User: The target is a DUF1330 domain-containing protein from Alphaproteobacteria.

Target sequence: MAAYMLVSAKIYNPNQFAEYGKKMEQLIKIYSGEYLAKGSISDILEGYFDKSRKILIAKYPTLEQIHDMWNSEEYKKIKKIRKDVADVDVIIIDGIDS

Starting nanobody, numbered sequentially: EVQLAESGGGLVEPGGSLRLSCAASGRTDSIEVMGWGRQAPGKQRELVATIYSGGTINYVDSVKGRFTISRDNAKNTVYLQMNSLKPEDTAVYYCNARWLDDDAEYAESWGQGTQVTVSS

Modelled complex:
């Protein structure tokens, strides 16, 4: 059952965050993740959202793969690159079978 | 680099079983994902079973309930137990490993393959 990882990041150091992003893209590929959306908020139609944040949505084959990636030693190394260069919120949700 | 060596293929009747083995050597501590792919005549190679370093396992629907992947971390070996084999399972089976290299770039290795033939 597919699962989705949603990332919201307020970036203070764009160059160092981009280094994190390059390595993260490769790790996501290893865990069979696929980017569905990446970039700035195009519009806020209702409610509060911080329009300065960058949003990423990645699809994975299962929710357990996201947890395995998140808890991997390789991710722990890559995560250090973004320490103190961005405020990052990450959630995961189950997909809906169609 | 990671080298993969498969064994265990052969000829079996429909309904029979085979156990494939894949020994990994080289830089085995860096492997994030191992699995098995297969390539039937005239078709593209497809992954059929994967096992992640954290223990998550995925199968394609056509083999669920019949194939079981497992890993012996002490021996750097992955196994594929194939039960209730069908003629449609006839293919060359390849071991697969994926990791990040020293530059944190995607790397992948495939073994030489082992033939599985299911025929009456």
């Amino acid at each position: 059952m597919a699962a989705y990882m949603l990332v919201s990041a307020k970036i203070y150091n764009p160059n160092q965050f981009a280094e994190y992003g390059k390595k993260m893209e490769q790790l996501i590929k290893i865990y069979s993740g696929e980017y569905l959306a990446k970039g700035s908020i195009s519009d806020i139609l209702e409610g509060y959202f911080d329009k300065s944040r960058k949003i990423l949505i990645a699809k994975y084959p299962t929710l357990e793969q996201i947890h395995d990636m998140w808890n991997s030693e390789e991710y722990k190394k890559i995560k250090k690159i973004r320490k103190d260069v961005a405020d990052v919120d990450v959630i995961i949700i189950d997909g809906i079978d169609s | 680099e990671v080298q993969l060596a498969e064994s265990g293929g052969g000829l079996v009747e429909p309904g029979g079983s085979l156990r494939l083995s894949c020994a990994a050597s080289g830089r085995t501590d860096s492997i994030e994902v191992m699995g098995w792919g297969r390539q039937a005549p005239g078709k593209q190679r497809e992954l059929v079973a994967t096992i992640y370093s954290g223990g998550t396992i995925n199968y394609v629907d056509s083999v669920k309930g019949r194939f079981t992947i497992s890993r012996d971390n002490a021996k750097n070996t992955v196994y594929l137990q194939m039960n209730s084999l069908k003629p449609e399972d006839t293919a060359v089976y390849y071991c697969n490993a994926r990791w990040l290299d020293d530059d944190a770039e995607y790397a992948e290795s495939w073994g030489q393959g082992t033939q599985v033939t299911v025929s009456s």

Reply: All structures and binding changes here are computed predictions, not measurements.

User: In the nanobody, Ser53 hydrogen-bonds to target Tyr31, and Arg98 to target Ser32 and the Ile30 backbone. Is p.Ser53Gly/p.Arg98Leu bad news for binding?

Reply: Yes, predicted binding suffers badly, and no reliable complex emerges. Neither new side chain can hydrogen-bond, which may explain it.

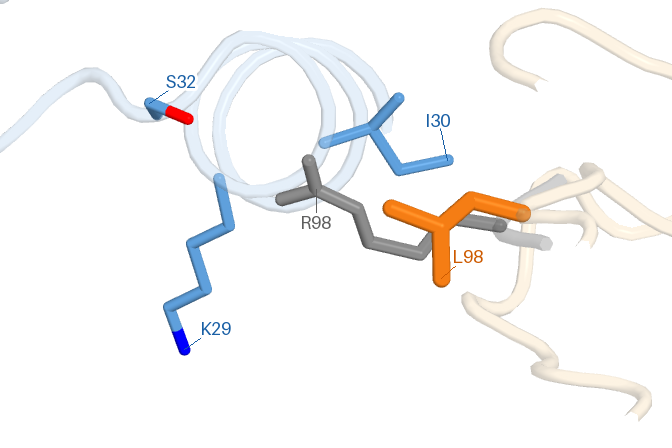
p.Arg98Leu near target Lys29, Ile30 and Ser32, with old side chains gray, new ones orange and target residues blue. These views use one predicted model apiece and draw its polar contacts as dashes; the text counts only contacts that most of the models share.

User: Glu32 contacts target Ile30 and hydrogen-bonds to Tyr31, close to the like-charged Glu74. Our Glu105 grazes target Gln26. Is p.Glu32Tyr/p.Glu105Asp a downgrade?

Reply: Yes, a large predicted downgrade. The binder's placement is uncertain, so contacts offer no explanation.

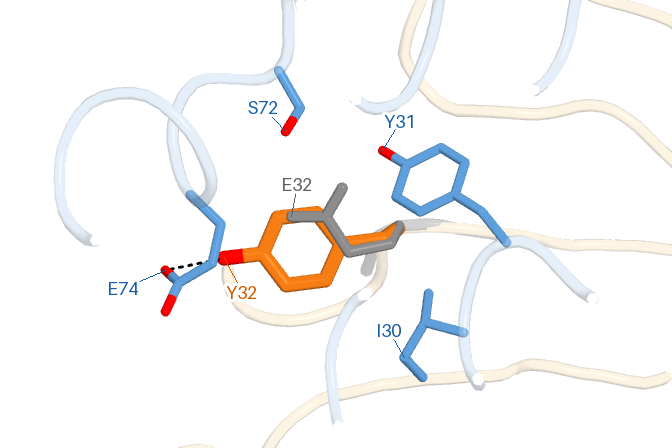
p.Glu32Tyr beside target Ile30, Tyr31 and Glu74.

User: Does p.Glu32Met/p.Arg98Ser, at those same sites by target Ile30, gain or lose affinity?

Reply: It likely loses a great deal, with no dependable pose. Serine is probably too short to replace arginine's bonds, though either mutation could be responsible.

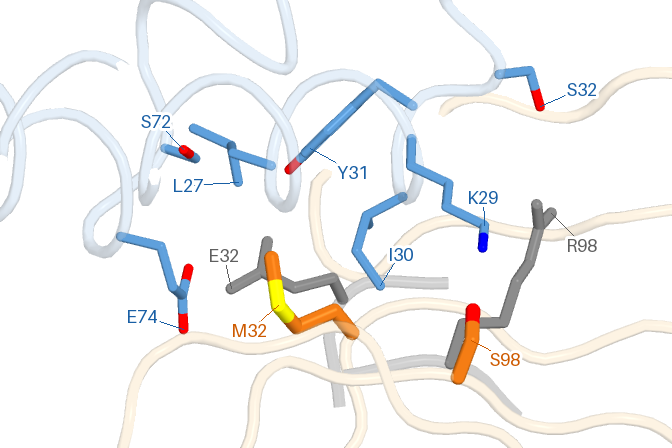
p.Glu32Met/p.Arg98Ser around target Ile30, Tyr31 and Ser32.

User: Tyr52 rests against target Tyr31 and Gln65, hydrogen-bonding to Ser32 and Gln65. With Glu32 again near target Glu74, is p.Glu32Gln/p.Tyr52Phe bad news?

Reply: No, good news: predicted binding rises, and this becomes the template. Gln32 hydrogen-bonds to target Glu74, plausibly replacing repulsion with attraction. Phe52 keeps the ring contacts without the hydroxyl's bonds.

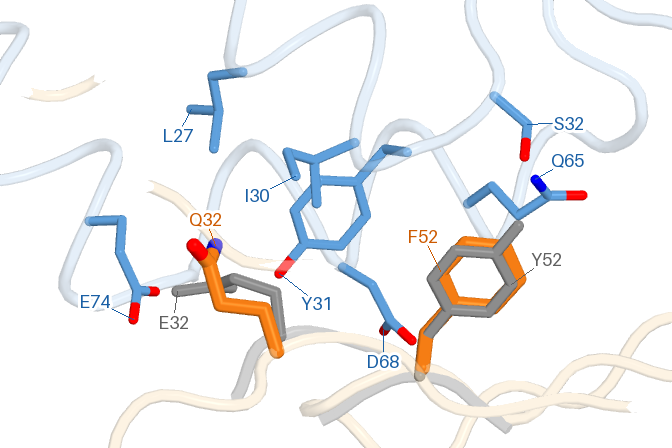
p.Glu32Gln/p.Tyr52Phe with target Tyr31, Gln65 and Glu74.

User: Thr56 touches target Glu64 and hydrogen-bonds to Asp68, while Leu100 lies against target Gln26, Leu27, Ile30 and Glu74. Is p.Thr56Ser/p.Leu100Gly a step down?

Reply: No, a lateral move in the prediction, so the template stays. Ser56 preserves threonine's contacts. Gly100 gives up nearly all of leucine's, perhaps offset by our Arg98 settling against target Ile30 and our Asp103 backbone bonding to target Lys23.

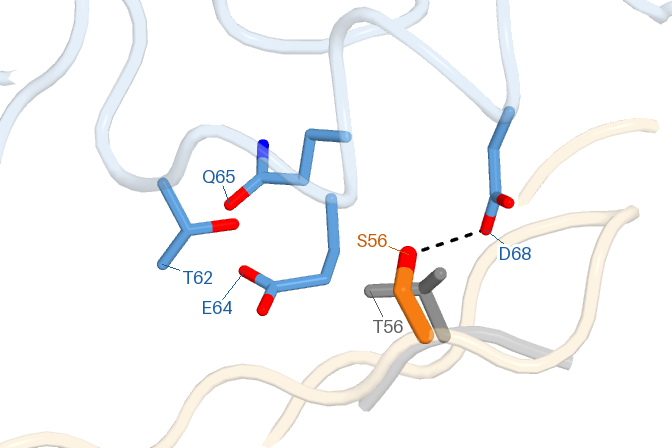
p.Thr56Ser beside target Glu64 and Asp68.

User: Phe52 leans on target Tyr31 and Gln65, and our Trp99 brushes target Ile30. Which way does p.Phe52Tyr/p.Trp99Phe move affinity?

Reply: Likely down. Tyr52 regains its bonds to target Ser32 and Gln65, Phe99 remains peripheral, and our Leu100 loses target Leu27. Those bonds may not repay the cost of stripping water from a hydroxyl.

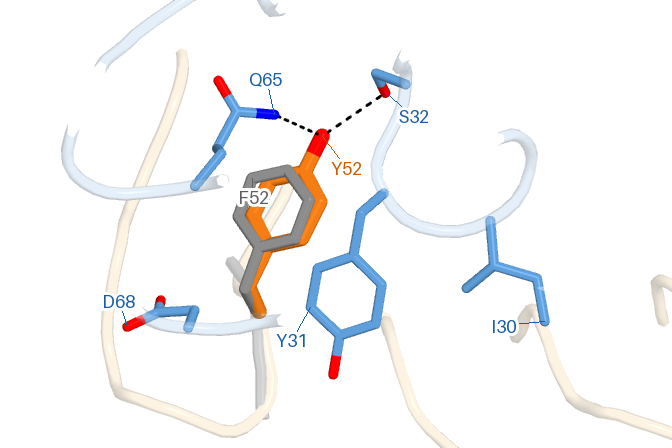
p.Phe52Tyr near target Tyr31, Ser32 and Gln65.

User: Gly54 hardly reaches target Asp68, and our Ala104 contacts target Lys23. Does p.Gly54Arg/p.Ala104Gly hurt?

Reply: No, predicted binding improves, and both mutations carry forward. Arg54 lies along target Asp68 and Asn71, hydrogen-bonding to both, and our Ser53 and Gly55 also bond to Asp68. Gly104 makes little contact, so the tighter CDR2 network is the likelier cause.

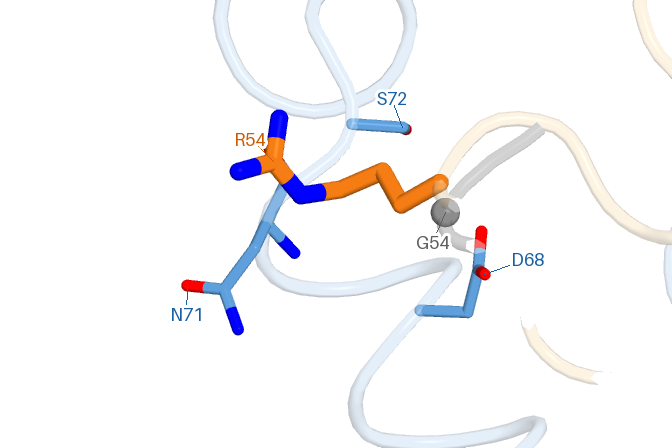
p.Gly54Arg with target Asp68 and Asn71.

User: Phe52 now covers target Tyr31, Gln65 and Asp68, and Arg54 holds Asp68 and Asn71. Is p.Phe52Ile/p.Arg54Leu a downgrade?

Reply: Yes, a steep one in the model. The pose shifts, Ile52 only skims target Tyr31, Leu54 makes no lasting contact, and our Ser53 loses bonds. Branched hydrocarbons seem poor substitutes for a flat ring and a long, positive side chain.

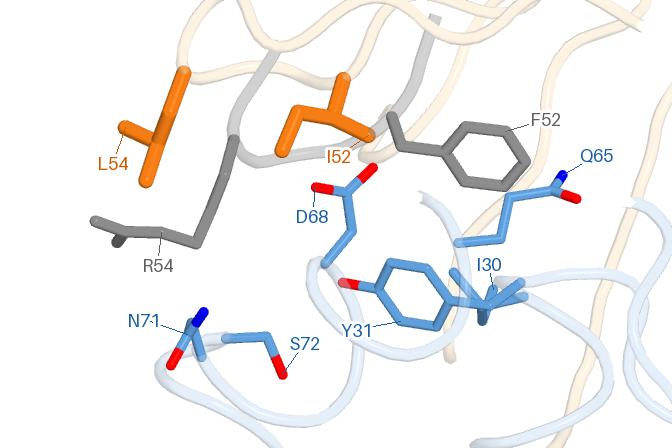
p.Phe52Ile/p.Arg54Leu near target Tyr31, Asp68 and Asn71.

User: Gln32 touches target Ile30 and Glu74, and Arg54 still holds Asp68 and Asn71. Does p.Gln32Pro/p.Arg54Lys gain or lose affinity?

Reply: It likely gains, and becomes the template. Pro32 sits against target Glu74 and may stiffen CDR1. Lys54 stays on target Asp68 and Asn71 and adds a salt bridge to Glu73, suiting this acidic patch.

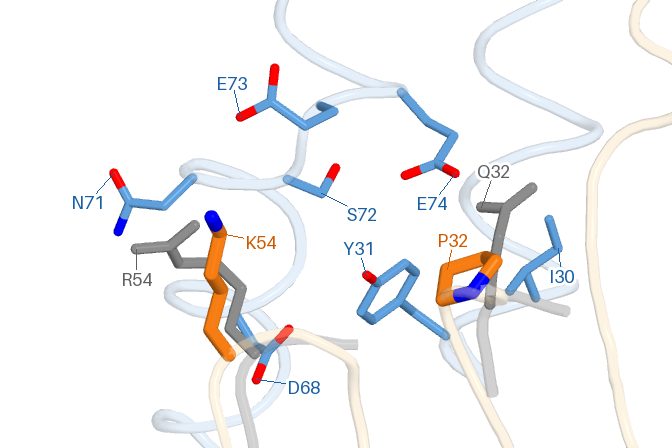
p.Gln32Pro/p.Arg54Lys with target Asp68, Glu73 and Glu74.

User: With Phe52 on target Tyr31, Gln65 and Asp68, and Lys54 reaching Glu73, is p.Phe52Tyr/p.Lys54Arg bad news?

Reply: Yes, predicted binding suffers. Tyr52 bonds to target Gln65 but leaves Asp68, and the salt bridge disappears. Our residues 53 to 55 lose bonds to Asp68, which probably outweighs the new one.

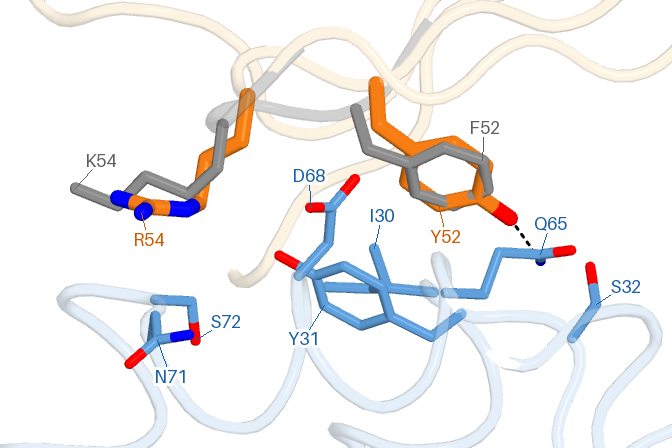
p.Phe52Tyr/p.Lys54Arg near target Tyr31, Gln65 and Asp68.

User: Arg98 bonds to target Ile30 and Ser32. Tyr106 lies on target Lys29 and Ile30, its backbone bonding to Gln26. Is p.Arg98Pro/p.Tyr106Phe a step down?

Reply: Yes, a big predicted drop. Phe106 moves onto a patch including target Leu27 and Ile78, but Pro98 cannot donate hydrogen bonds, and our Ser53 loses bonds to target Tyr31 and Asp68. The new greasy contacts apparently cannot replace those anchors.

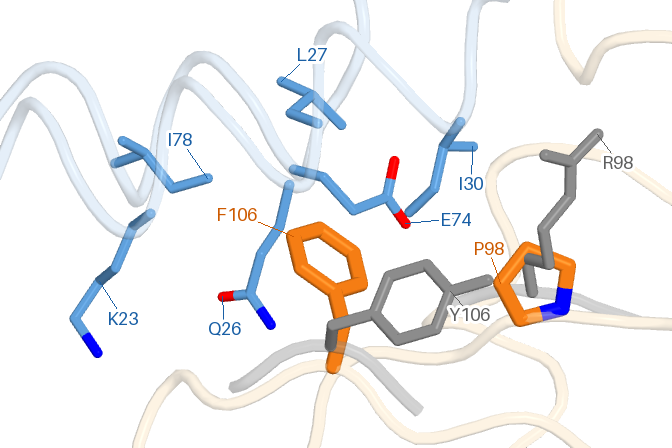
p.Arg98Pro/p.Tyr106Phe near target Leu27, Ile30 and Ile78, with the old binder overlaid on the new pose.

User: Leu100 nestles among target Gln26, Leu27, Ile30 and Glu74, while our Gly104 skims target Lys23 and Gln26. What does p.Leu100Tyr/p.Gly104Thr do to affinity?

Reply: It likely falls sharply, and no credible pose emerges. Both replacements are larger and may crowd CDR3 against the target helix.

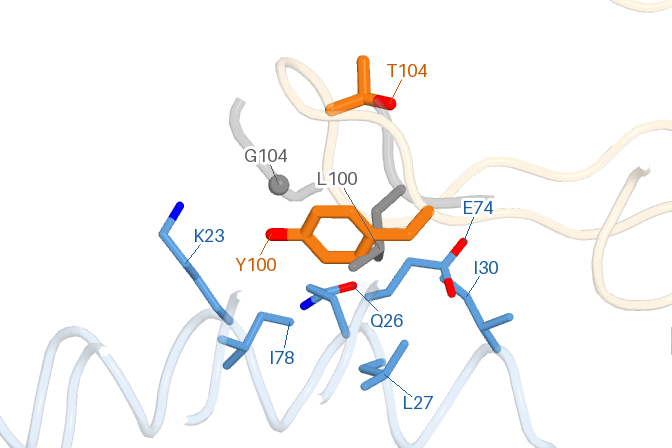
p.Leu100Tyr/p.Gly104Thr near target Lys23, Leu27 and Ile30.

User: Arg98 bonds to target Ile30 and Ser32, and Leu100 also touches Ile30. Is p.Arg98Ile/p.Leu100Tyr bad news?

Reply: Yes, predicted binding suffers heavily, without a trustworthy complex. Lost arginine bonds, tyrosine's bulk or both could explain it.

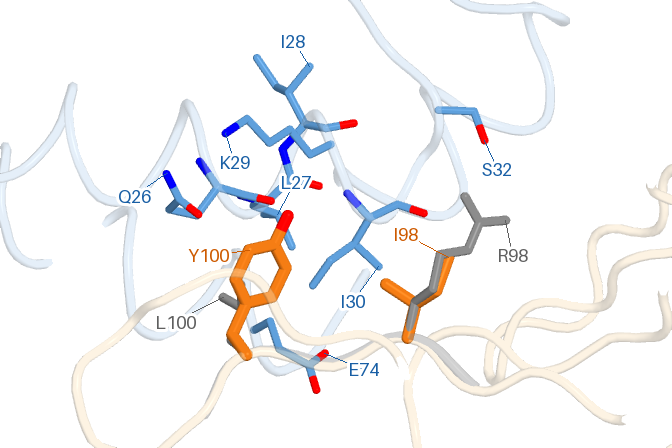
p.Arg98Ile/p.Leu100Tyr near target Leu27, Ile30 and Ser32, overlaid on the earlier pose.

User: Pro32 touches target Glu74, and our Lys54 pairs with target Glu73. Is p.Pro32Tyr/p.Lys54Arg a downgrade?

Reply: Yes, a predicted downgrade. Tyr32 hydrogen-bonds to target Glu74, but Arg54 misses Glu73 and our Asp103 loses target Lys23. Lysine may fit better, although this pair cannot establish that.

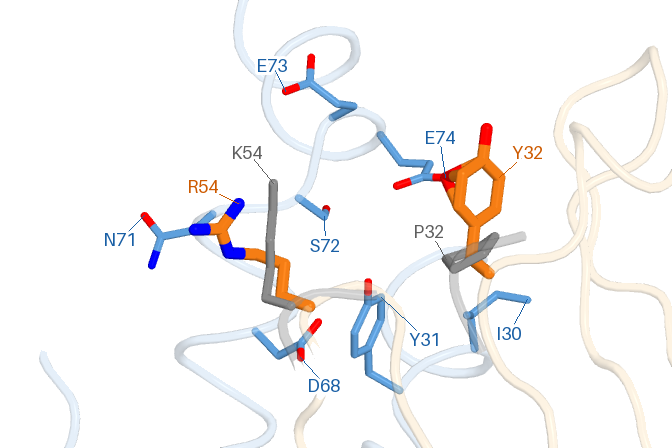
p.Pro32Tyr/p.Lys54Arg with target Asp68, Glu73 and Glu74.

User: Gly55 and Thr56 both hydrogen-bond to target Asp68, and Thr56 also to the Glu64 backbone. Does p.Gly55Asp/p.Thr56Leu gain or lose affinity?

Reply: It likely loses a lot, and the pose is unresolved. Asp55 may repel target Asp68, while Leu56 lacks the hydroxyl that threonine and serine share.

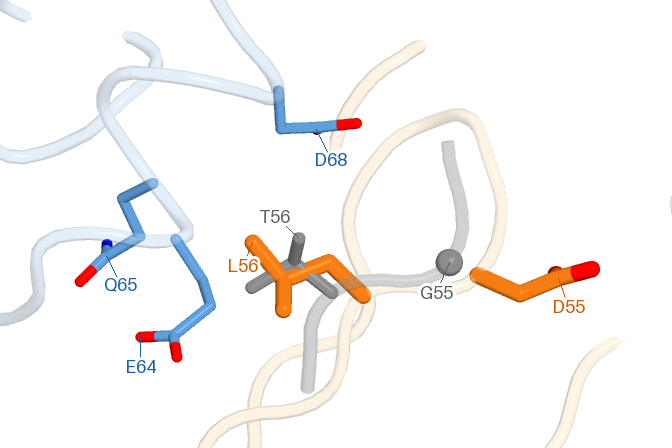
p.Gly55Asp/p.Thr56Leu near target Glu64, Gln65 and Asp68.

User: Pro32 meets target Glu74, and our Ser53 hydrogen-bonds to target Tyr31 and Asp68. Does p.Pro32Val/p.Ser53Lys hurt?

Reply: Yes, severely in the prediction, leaving no convincing placement. Lysine may be too long for serine's niche; valine's part is unclear.

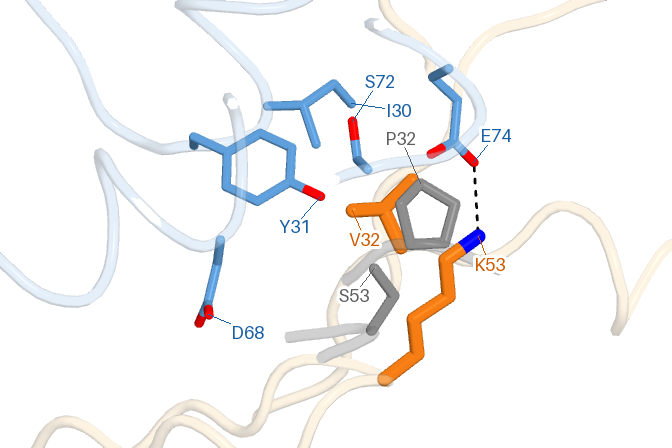
p.Pro32Val/p.Ser53Lys near target Tyr31, Asp68 and Glu74.

User: Ile57 has no persistent contact. Tyr106 lies on target Lys29 and Ile30, with a backbone bond to Gln26. Is p.Ile57Leu/p.Tyr106His a step down?

Reply: No, a predicted upgrade, giving a new template. His106 keeps the backbone bond and adds a side-chain bond to target Gln26. Leu57 stays out of contact, so the small polar ring is the likelier contributor.

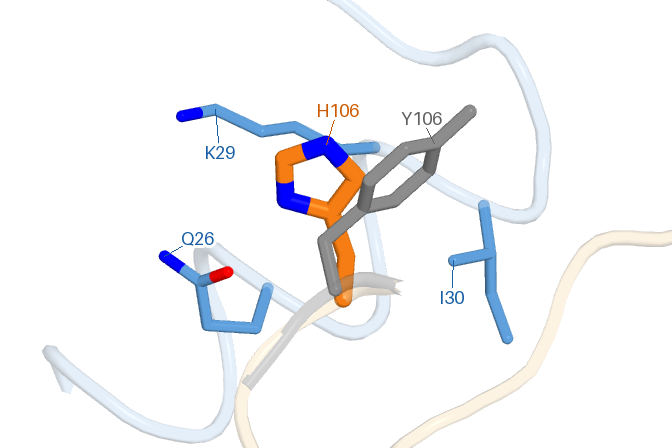
p.Tyr106His beside target Gln26, Lys29 and Ile30.

User: Ser53 links target Tyr31 and Asp68, and our Glu105 grazes target Gln26. Which way does p.Ser53Lys/p.Glu105Ser move affinity?

Reply: Likely far down. Ser105 remains marginal. Lys53 forms a salt bridge with target Glu74 but abandons serine's bonds, and our Phe52 and Lys54 lose contacts with target Asp68. One charge pair seemingly cannot replace that network.

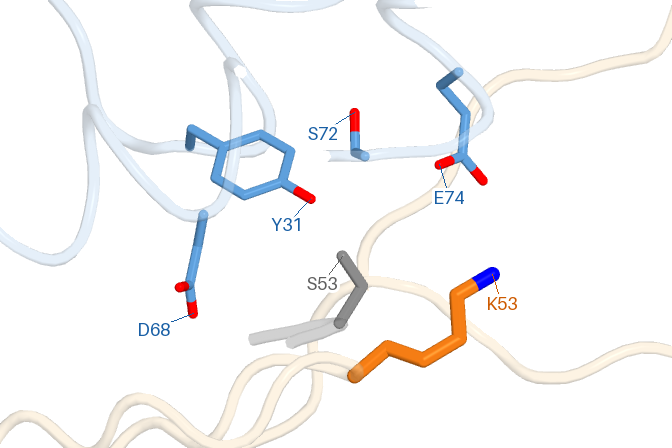
p.Ser53Lys near target Tyr31, Asp68 and Glu74.

User: Which design is best overall?

Reply: The template from the p.Ile57Leu/p.Tyr106His round. It has a confidently modelled interface and far better predicted binding than the start, and carries p.Glu32Pro/p.Tyr52Phe/p.Gly54Lys/p.Ile57Leu/p.Ala104Gly/p.Tyr106His.

Its sequence: EVQLAESGGGLVEPGGSLRLSCAASGRTDSIPVMGWGRQAPGKQRELVATIFSKGTLNYVDSVKGRFTISRDNAKNTVYLQMNSLKPEDTAVYYCNARWLDDDGEHAESWGQGTQVTVSS

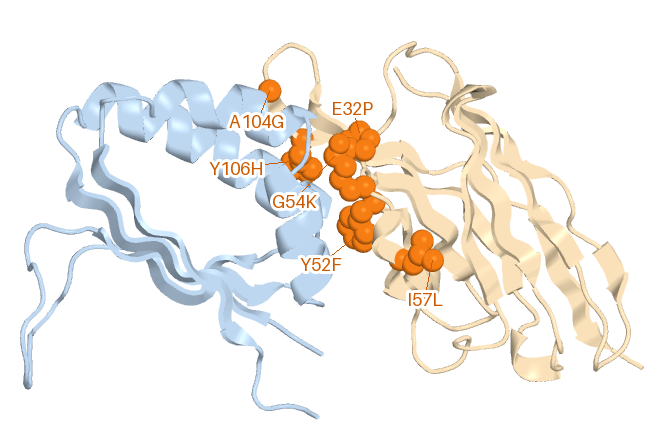
The whole final complex, target pale blue and binder pale orange, with side chains that differ from the start as orange spheres.

User: What does this target want from a binder?

Reply: The predictions favor a hydrogen-bond network around target Asp68, supplied by binder residues 53 to 56. That means serine at 53, which also reaches target Tyr31, a long positive residue at 54, glycine at 55, and a small hydroxyl side chain at 56. Lysine is preferred at 54, although its salt bridge to target Glu73 is absent from the final model. Alongside, our Phe52 supplies a nonpolar ring against target Tyr31 and Gln65.

They also favor arginine at 98, bonded to target Ile30 and Ser32, histidine at 106 for target Gln26, and proline or glutamine at 32 beside target Glu74. Position 100 accepts leucine or glycine.

Avoid replacing Ser53 or Arg98, enlarging residue 100 to tyrosine, or placing acids near target Asp68 and Glu74. Because mutations always come in pairs, each of these preferences is an inference.